# Mutating a minibinder against BolA

The target is the cell division protein BolA from Erwiniaceae.

Target sequence: MKDSEIKKLLITSLPLEKVYVSSDSSNYFKIIAVGKIFSKLNYVQKQQLIYKQLAKYISNNTIHAISIKTYTPEEWSSNKEIGNF

Starting binder sequence: QNEAERAGETPPLKSEEDLRIFRIALKADVLVSRRDGEMTRDEIRQFRDYLRRSAEAVGSEEALRYAEKIERMLQ

Structure prediction before any mutation:
């Protein structure tokens, strides 16, 4: 599964301001999602909101592993952990 | 406190498949956090509490043992 397909799925499914997806050759995906929606959610709720959109691909082994980091727009503007973007 | 009460209000997962997906998604996240970034102790506690509640609701001994492993990591 391509990084761009995951990005499109998340952007079309959720009211997110920004989505960044990267991967390696072993189908390990790193996802950074920025959205105001995260400001009212706890850690588990943030993770569930993202991975639920990908549940089918996790279940059928198209996605081997994911790492999900979420930020509000305020946190994002203050955070300098942007890796490949 | 209030954050714990909010975590306790999230409905537990209701199937083994949902539990498996939750464990796979967040297992990688937990491991990465320990190596490259930090989950706060409160975030780790929220994960463990939800996993334990969900494992009990489904009757999954495997997921319950995983929750106990996370709990030992909090010590």
């Amino acid at each position: 599964m391509k990084d761009s397909e995951i990005k499109k799925l998340l952007i079309t499914s959720l009211p997110l301001e920004k989505v960044y997806v990267s991967s390696d050759s072993s189908n390990y995906f790193k996802i950074i999602a920025v959205g105001k929606i995260f400001s009212k959610l706890n850690y588990v709720q943030k993770q569930q909101l993202i991975y639920k959109q990908l549940a089918k691909y996790i279940s059928n082994n198209t996605i081997h592993a994911i790492s999900i980091k979420t930020y509000t727009p305020e946190e994002w503007s203050s955070n300098k952990e942007i890796g490949n973007f | 406190q209030n954050e714990a009460e909010r975590a306790g209000e999230t409905p537990p997962l209701k199937s083994e498949e949902d539990l498996r997906i939750f464990r796979i998604a967040l297992k990688a996240d937990v491991l990465v956090s320990r190596r490259d970034g930090e989950m706060t102790r409160d975030e780790i506690r929220q994960f463990r509490d939800y996993l334990r509640r969900s494992a009990e609701a489904v009757g999954s001994e495997e997921a319950l043992r995983y929750a106990e492993k996370i709990e030992r990591m909090l010590q």

Every structure and binding outcome described here is a computational prediction, not a measurement.

## Design 1

The mutations are R6Y, R20Y, I24H and A25P. In the binder's first helix, Ile24 rests against target Ile58 and Ala25 against target Tyr51. Binder Arg6 and Arg20 only graze target Asn42 and Ser59, respectively.

Predicted affinity is far lower than for the starting design, and the binder cannot be placed reliably. Proline may distort the helix, and histidine is a more polar partner for target Ile58, but neither effect is isolated.

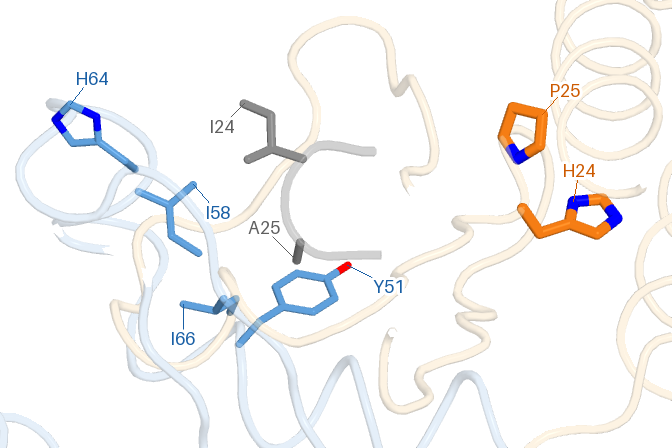
I24H and A25P, laid onto the earlier pose near target Tyr51 and Ile58, with old side chains gray, new ones orange and target residues blue. In every panel, a dashed line is a polar contact in that particular model; the text counts only contacts that most of the models share.

## Design 2

The starting design receives L31E, E43Q, Q46E and L64R. In the binder's second helix, Glu43 lies against target Tyr43, while Gln46 brushes target Tyr43 and Val44. Binder Leu31 and Leu64 make no lasting target contact.

This is a better predicted binder, and all four mutations carry forward. The pose shifts. Binder Gln43 keeps the tyrosine contact, while Glu46 meets target Asn42 and Val44 and hydrogen-bonds to the backbone of target Tyr43. Binder Ile21 gains contact with target Ser59, and binder Leu26 with target Tyr43 and Tyr51. A carboxylate is a good acceptor for a backbone NH, which may contribute, though the credit belongs to the set.

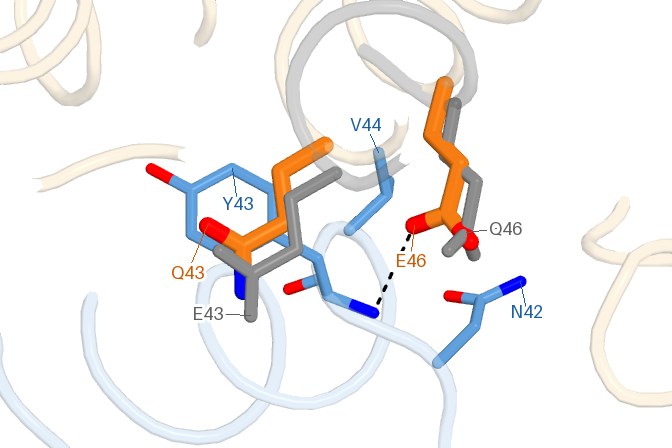
Q46E and E43Q beside target Asn42, Tyr43 and Val44.

## Design 3

This design combines A7T, R20L, L26T and D29I. In the binder's first helix, Leu26 contacts target Tyr43, Gln47 and Tyr51, Asp29 hydrogen-bonds to target Ser67, and Arg20 skims target Ile58 and Ser59. Binder Ala7 has no regular partner.

It is expected to be a much weaker binder than design 2, and no dependable pose emerges. Threonine probably covers the target's tyrosines less well than leucine, and two new β-branched residues may strain the helix.

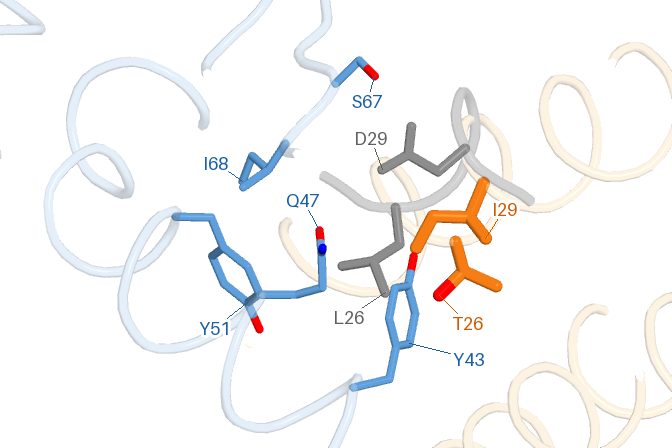
D29I and L26T, laid onto the earlier pose near target Tyr43, Gln47, Tyr51 and Ser67.

## Design 4

D29A, E38D, F47M and A67V are applied to design 2. Binder Asp29 hydrogen-bonds to target Ser67, and Glu38, in a binder loop, forms a salt bridge with target Lys69. Phe47 in the binder's second helix just reaches target Val44, while Ala67 in its third has no consistent contact.

The mutations are predicted to stabilize the complex, making this the best design so far. In a shifted pose, binder Met47 nestles against target Tyr43, Val44, Gln47 and Tyr51. Binder Asp38 keeps the salt bridge and takes over hydrogen bonding to target Ser67. Binder Thr10 gains a hydrogen bond to target Asn42, while binder Glu17 loses one to target Ser59. Flexible methionine may follow this surface better than a rigid ring, but it is not tested alone.

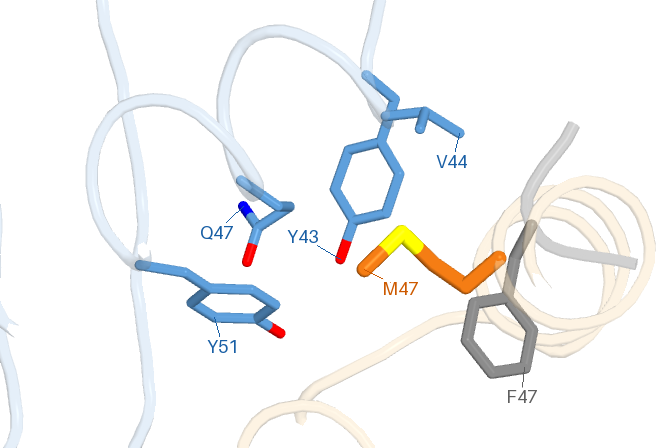
F47M beside target Tyr43, Val44, Gln47 and Tyr51.

## Design 5

Next come V32Q, D36E, Q43A and E46D. Binder Val32 sits against target Tyr28, Ala65 and Ile66, and binder Gln43 against target Tyr43. Lighter contacts join binder Asp36 to target Lys30, and binder Glu46 to target Tyr43 and Val44.

Compared with design 4, predicted affinity is much lower. With no trustworthy pose, the cause is uncertain. Glutamine may put a polar amide on a largely nonpolar patch, while alanine offers target Tyr43 less surface.

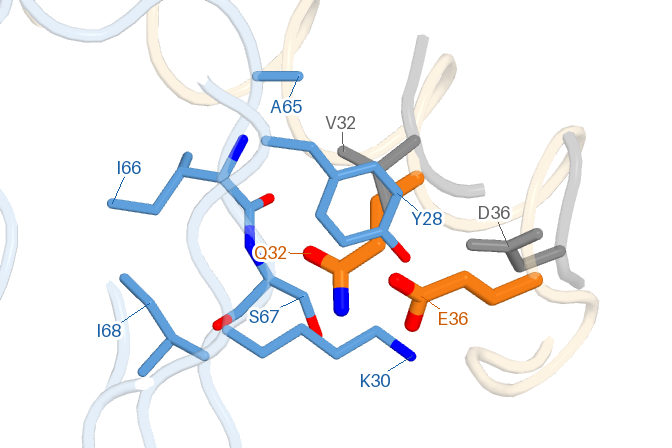
V32Q and D36E, laid onto the earlier pose near target Tyr28, Lys30, Ala65 and Ile66.

## Design 6

The mutations are A7P, D38F, E46D and Y50V. Binder Asp38 bonds with target Ser67 and Lys69, and binder Tyr50 leans on target Val44. Binder Ala7 grazes target Asn42, as binder Glu46 does target Tyr43 and Val44.

The result is a far poorer predicted binder than design 4, with its position unresolved. Phenylalanine can form neither the salt bridge nor the hydrogen bond of aspartate's side chain, which is one plausible cause among the four mutations.

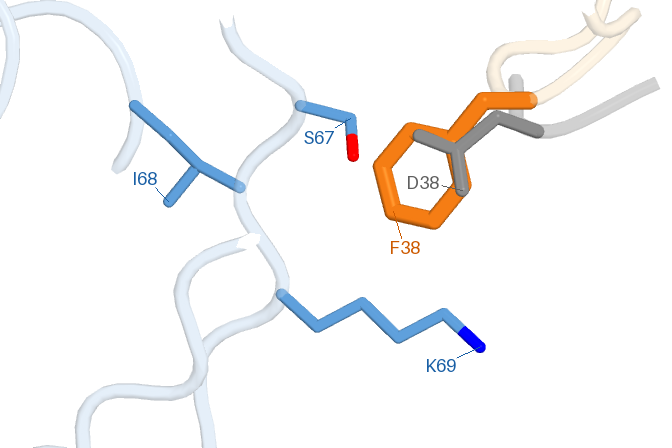
D38F beside target Ser67, Ile68 and Lys69.

## Design 7

I24F alone enlarges a residue in the binder's first helix that contacts target Ile58.

It is predicted to destabilize the complex greatly relative to design 4. Binder Phe24 still meets target Ile58, but binder Phe22, Ala25 and Met47 lose contact with target Tyr51, Ile58 and Val44, respectively. Gains elsewhere, including a hydrogen bond from binder Tyr50 to target Gln48, do not compensate. The ring may be too bulky to let neighboring residues sit closely.

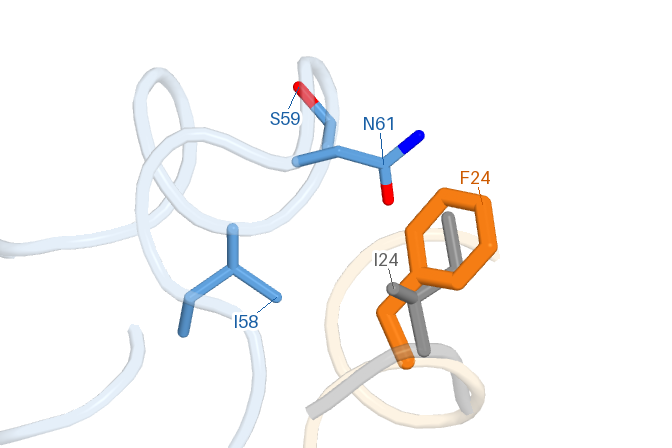
I24F beside target Ile58, Ser59 and Asn61.

## Design 8

This design carries A7M, F22K, L26Q and M47I. Binder Met47 spans target Tyr43, Val44, Gln47 and Tyr51. That last tyrosine also touches binder Phe22 and, faintly, Leu26. Binder Ala7 brushes target Asn42.

Much weaker binding is expected than for design 4, and the prediction settles on no clear pose. Lysine and glutamine probably strip nonpolar cover from target Tyr51, and branched isoleucine may lack methionine's reach.

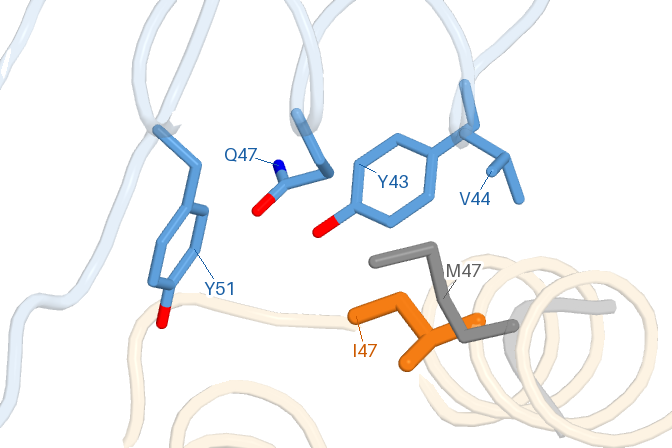
M47I beside target Tyr43, Val44, Gln47 and Tyr51.

## Design 9

D36N removes a negative charge at the end of the binder's first helix, where Asp36 lightly touches target Lys30.

Predicted affinity is far lower than that of design 4. Binder Asn36 hydrogen-bonds to target Tyr28, while binder Phe22, Ala25 and Ala28 lose contact with target Tyr51, Ile58 and Ala65, respectively. Since the side chain hardly changes in size, attraction to the lysine may matter more than the light contact suggests.

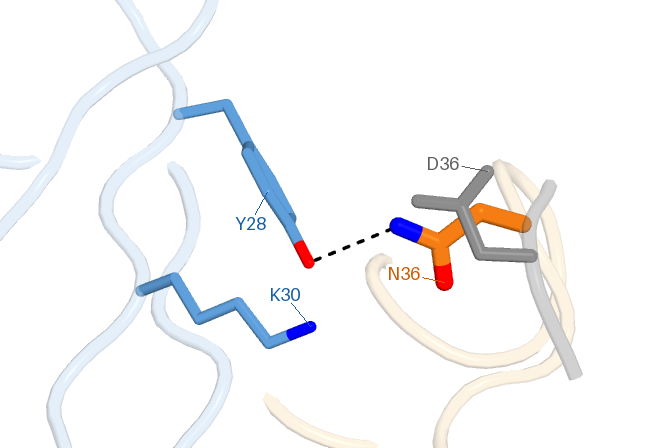
D36N beside target Tyr28 and Lys30.

## Design 10

A7V, R20G, L26F and R35Q come together. Binder Arg35 forms a salt bridge with target Asp24 and lies against target Tyr28. Binder Ala7, Arg20 and Leu26 skim target Asn42, Ser59 and Tyr51, respectively.

This is a much poorer predicted binder than design 4. Binder Val7 reaches target Val44 and binder Asp36 pairs with target Lys30, but the other three mutated residues hold no lasting contact. Losing arginine's interactions is a likely cost, and glycine may also loosen the helix.

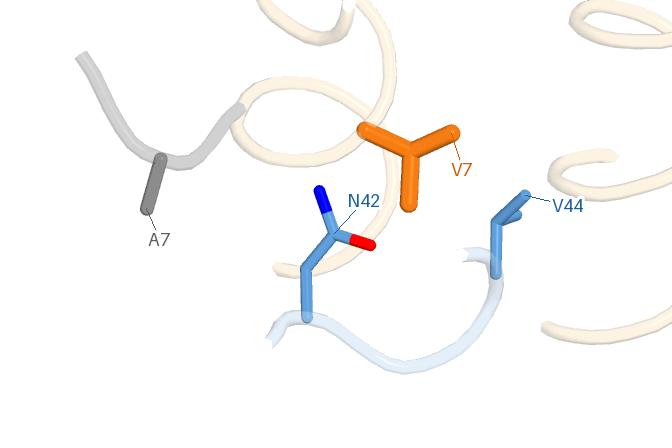
A7V near target Asn42 and Val44, with the old binder laid onto the new pose.

## Design 11

E3M changes a loop residue near the binder's N-terminus that has no regular target partner.

Predicted affinity is essentially unchanged, and design 4 remains the best design so far. Binder Met3 finds no partner either, which probably explains the indifference. A salt bridge appears between binder Asp36 and target Lys30 without a net benefit.

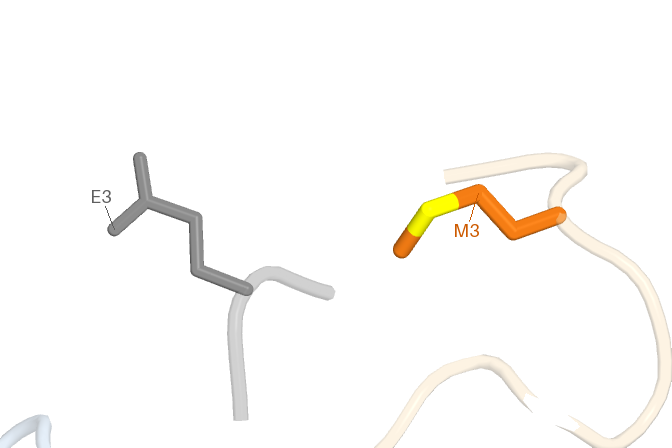
E3M, with the old binder laid onto the new pose and no target residue near enough to draw.

## Design 12

T10Y replaces a binder loop residue that hydrogen-bonds to target Asn42 and rests against target Gln45.

The mutation is predicted to destabilize the complex severely compared with design 4, leaving no reliable pose. Tyrosine also has a hydroxyl, but carries it much farther from the backbone, so it probably cannot reproduce threonine's close fit.

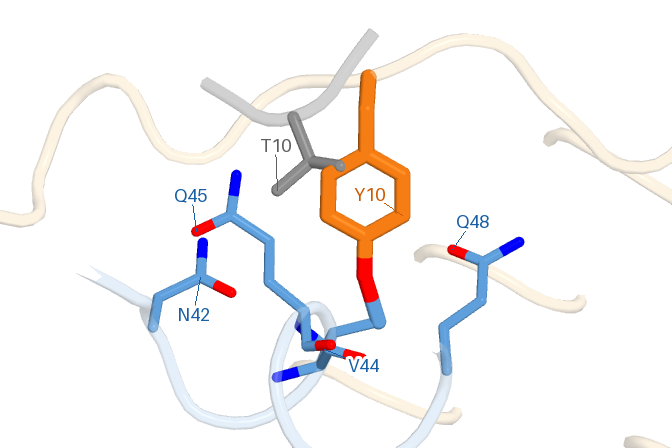
T10Y beside target Asn42, Val44, Gln45 and Gln48.

## Design 13

The mutations are E3Q, I24G, D38K and Q43W. Binder Ile24 and Gln43 contact target Ile58 and Tyr43, respectively, and binder Asp38 bonds with target Ser67 and Lys69. Binder Glu3 has no stable partner.

This design is expected to be a far weaker binder than design 4, and its placement is uncertain. The new lysine probably repels target Lys69. Glycine also removes a nonpolar side chain, and tryptophan may crowd target Tyr43.

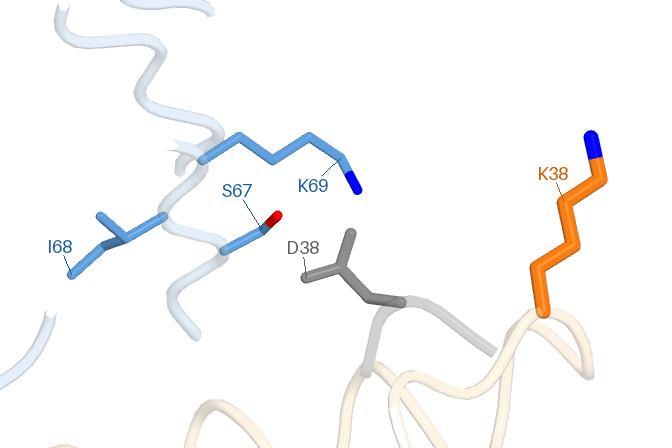
D38K, laid onto the earlier pose near target Ser67, Ile68 and Lys69.

## Design 14

A28G removes a methyl group from the binder's first helix, where Ala28 sits against target Ala65.

Predicted affinity is much higher than for design 4, and the mutation carries forward. Binder Gly28 only brushes target His64, Ala65 and Ile66. Binder Val32 trades target Ala65 and Ile66 for Ser67, and binder Asp36 settles against target Lys30 in a salt bridge. Glycine usually costs helix stability, but here it may let the helix seat better against the target's strand. The salt bridge alone is an unlikely explanation, since design 11 also gains it.

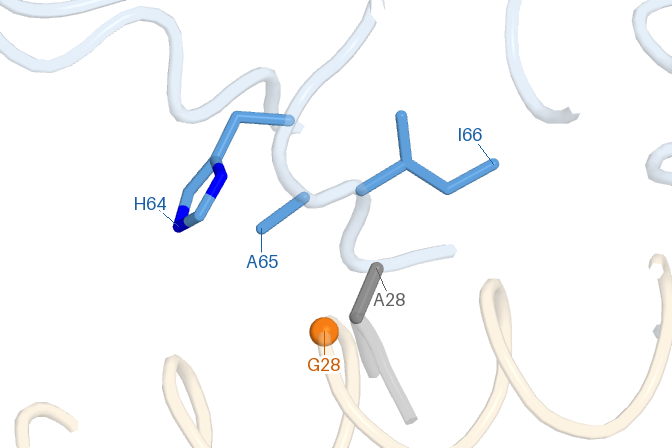
A28G beside target His64, Ala65 and Ile66.

## Design 15

Design 14 receives I24K, A29E, E31R and M47F. Binder Ile24 contacts target Ile58, binder Ala29 grazes target Tyr51 and Ile66, and binder Glu31 hydrogen-bonds to target Tyr28. Binder Met47 lies across target Tyr43, Val44, Gln47 and Tyr51.

A far poorer predicted binder results, with no credible pose. New charges beside nonpolar target residues may be costly to bury, and the return to phenylalanine may undo methionine's fit. These effects cannot be separated from the charge reversal at binder position 31.

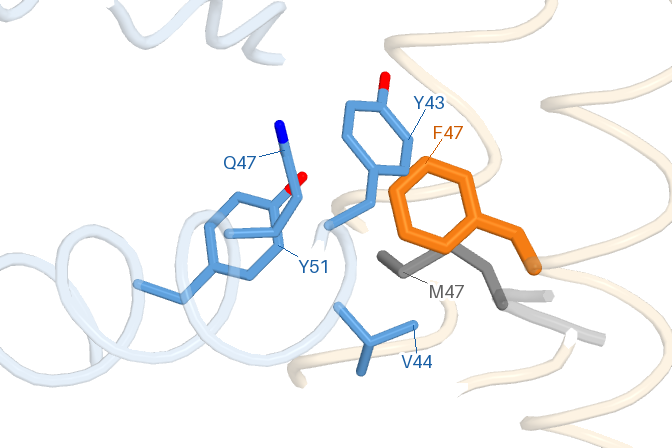
M47F beside target Tyr43, Val44, Gln47 and Tyr51.

## Design 16

E17D, F22L, E31I and R35N all fall in the binder's first helix. There, Glu17 skims target Ser59, Phe22 contacts target Gln48 and Tyr51, and Glu31 hydrogen-bonds to target Tyr28. Binder Arg35 rests on that same tyrosine and pairs with target Asp24.

Relative to design 14, the set is predicted to destabilize the complex greatly, and the pose shifts. Binder Leu22 only grazes target Val44 and Gln48, and binder Ile31 loses the hydrogen bond. Binder Asn35 keeps the tyrosine contact without the salt bridge, and binder Ile21 and Ala25 leave target Ile58. Together, these losses probably loosen the helix's grip.

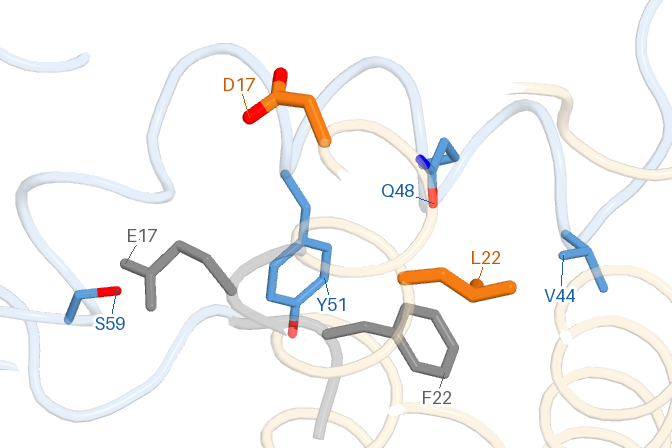
F22L and E17D near target Val44, Gln48, Tyr51 and Ser59.

## The final design

Design 14 is the best overall and a far better predicted binder than the start. It carries L31E, E43Q, Q46E and L64R from design 2, D29A, E38D, F47M and A67V from design 4, and A28G.

Final binder sequence: QNEAERAGETPPLKSEEDLRIFRIALKGAVEVSRRDGDMTRDQIREMRDYLRRSAEAVGSEEARRYVEKIERMLQ

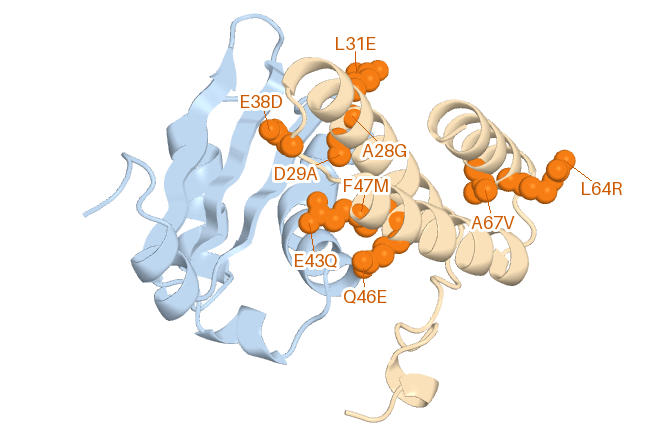
The whole final complex, with the target pale blue, the binder pale orange and side chains that differ from the start as orange spheres.

## What this target wants

The predictions favor nonpolar side chains against the target's helical surface. Binder Met47 covers target Tyr43, Val44, Gln47 and Tyr51, supported by binder Phe22, Met39, Gln43 and Tyr50. Binder Ile21, Ile24 and Ala25 gather around target Ile58.

Along the target's strands, they favor glycine at binder position 28, valine at 32 and complementary polar groups. Binder Glu31 hydrogen-bonds to target Tyr28, and binder Arg35 pairs with target Asp24. Binder Asp36 and Asp38 pair with target Lys30, and the latter also hydrogen-bonds to target Ser67.

Single mutations give the firmest guidance: the predictions prefer Gly28 to alanine, Asp36 to asparagine, and Thr10 and Ile24 to the aromatic residues tried at those binder positions. Less directly, the combined mutations argue against proline in the first helix, polar replacements for its nonpolar contacts, exchanging binder Met47, and removing the charges of binder Arg35 or Asp38.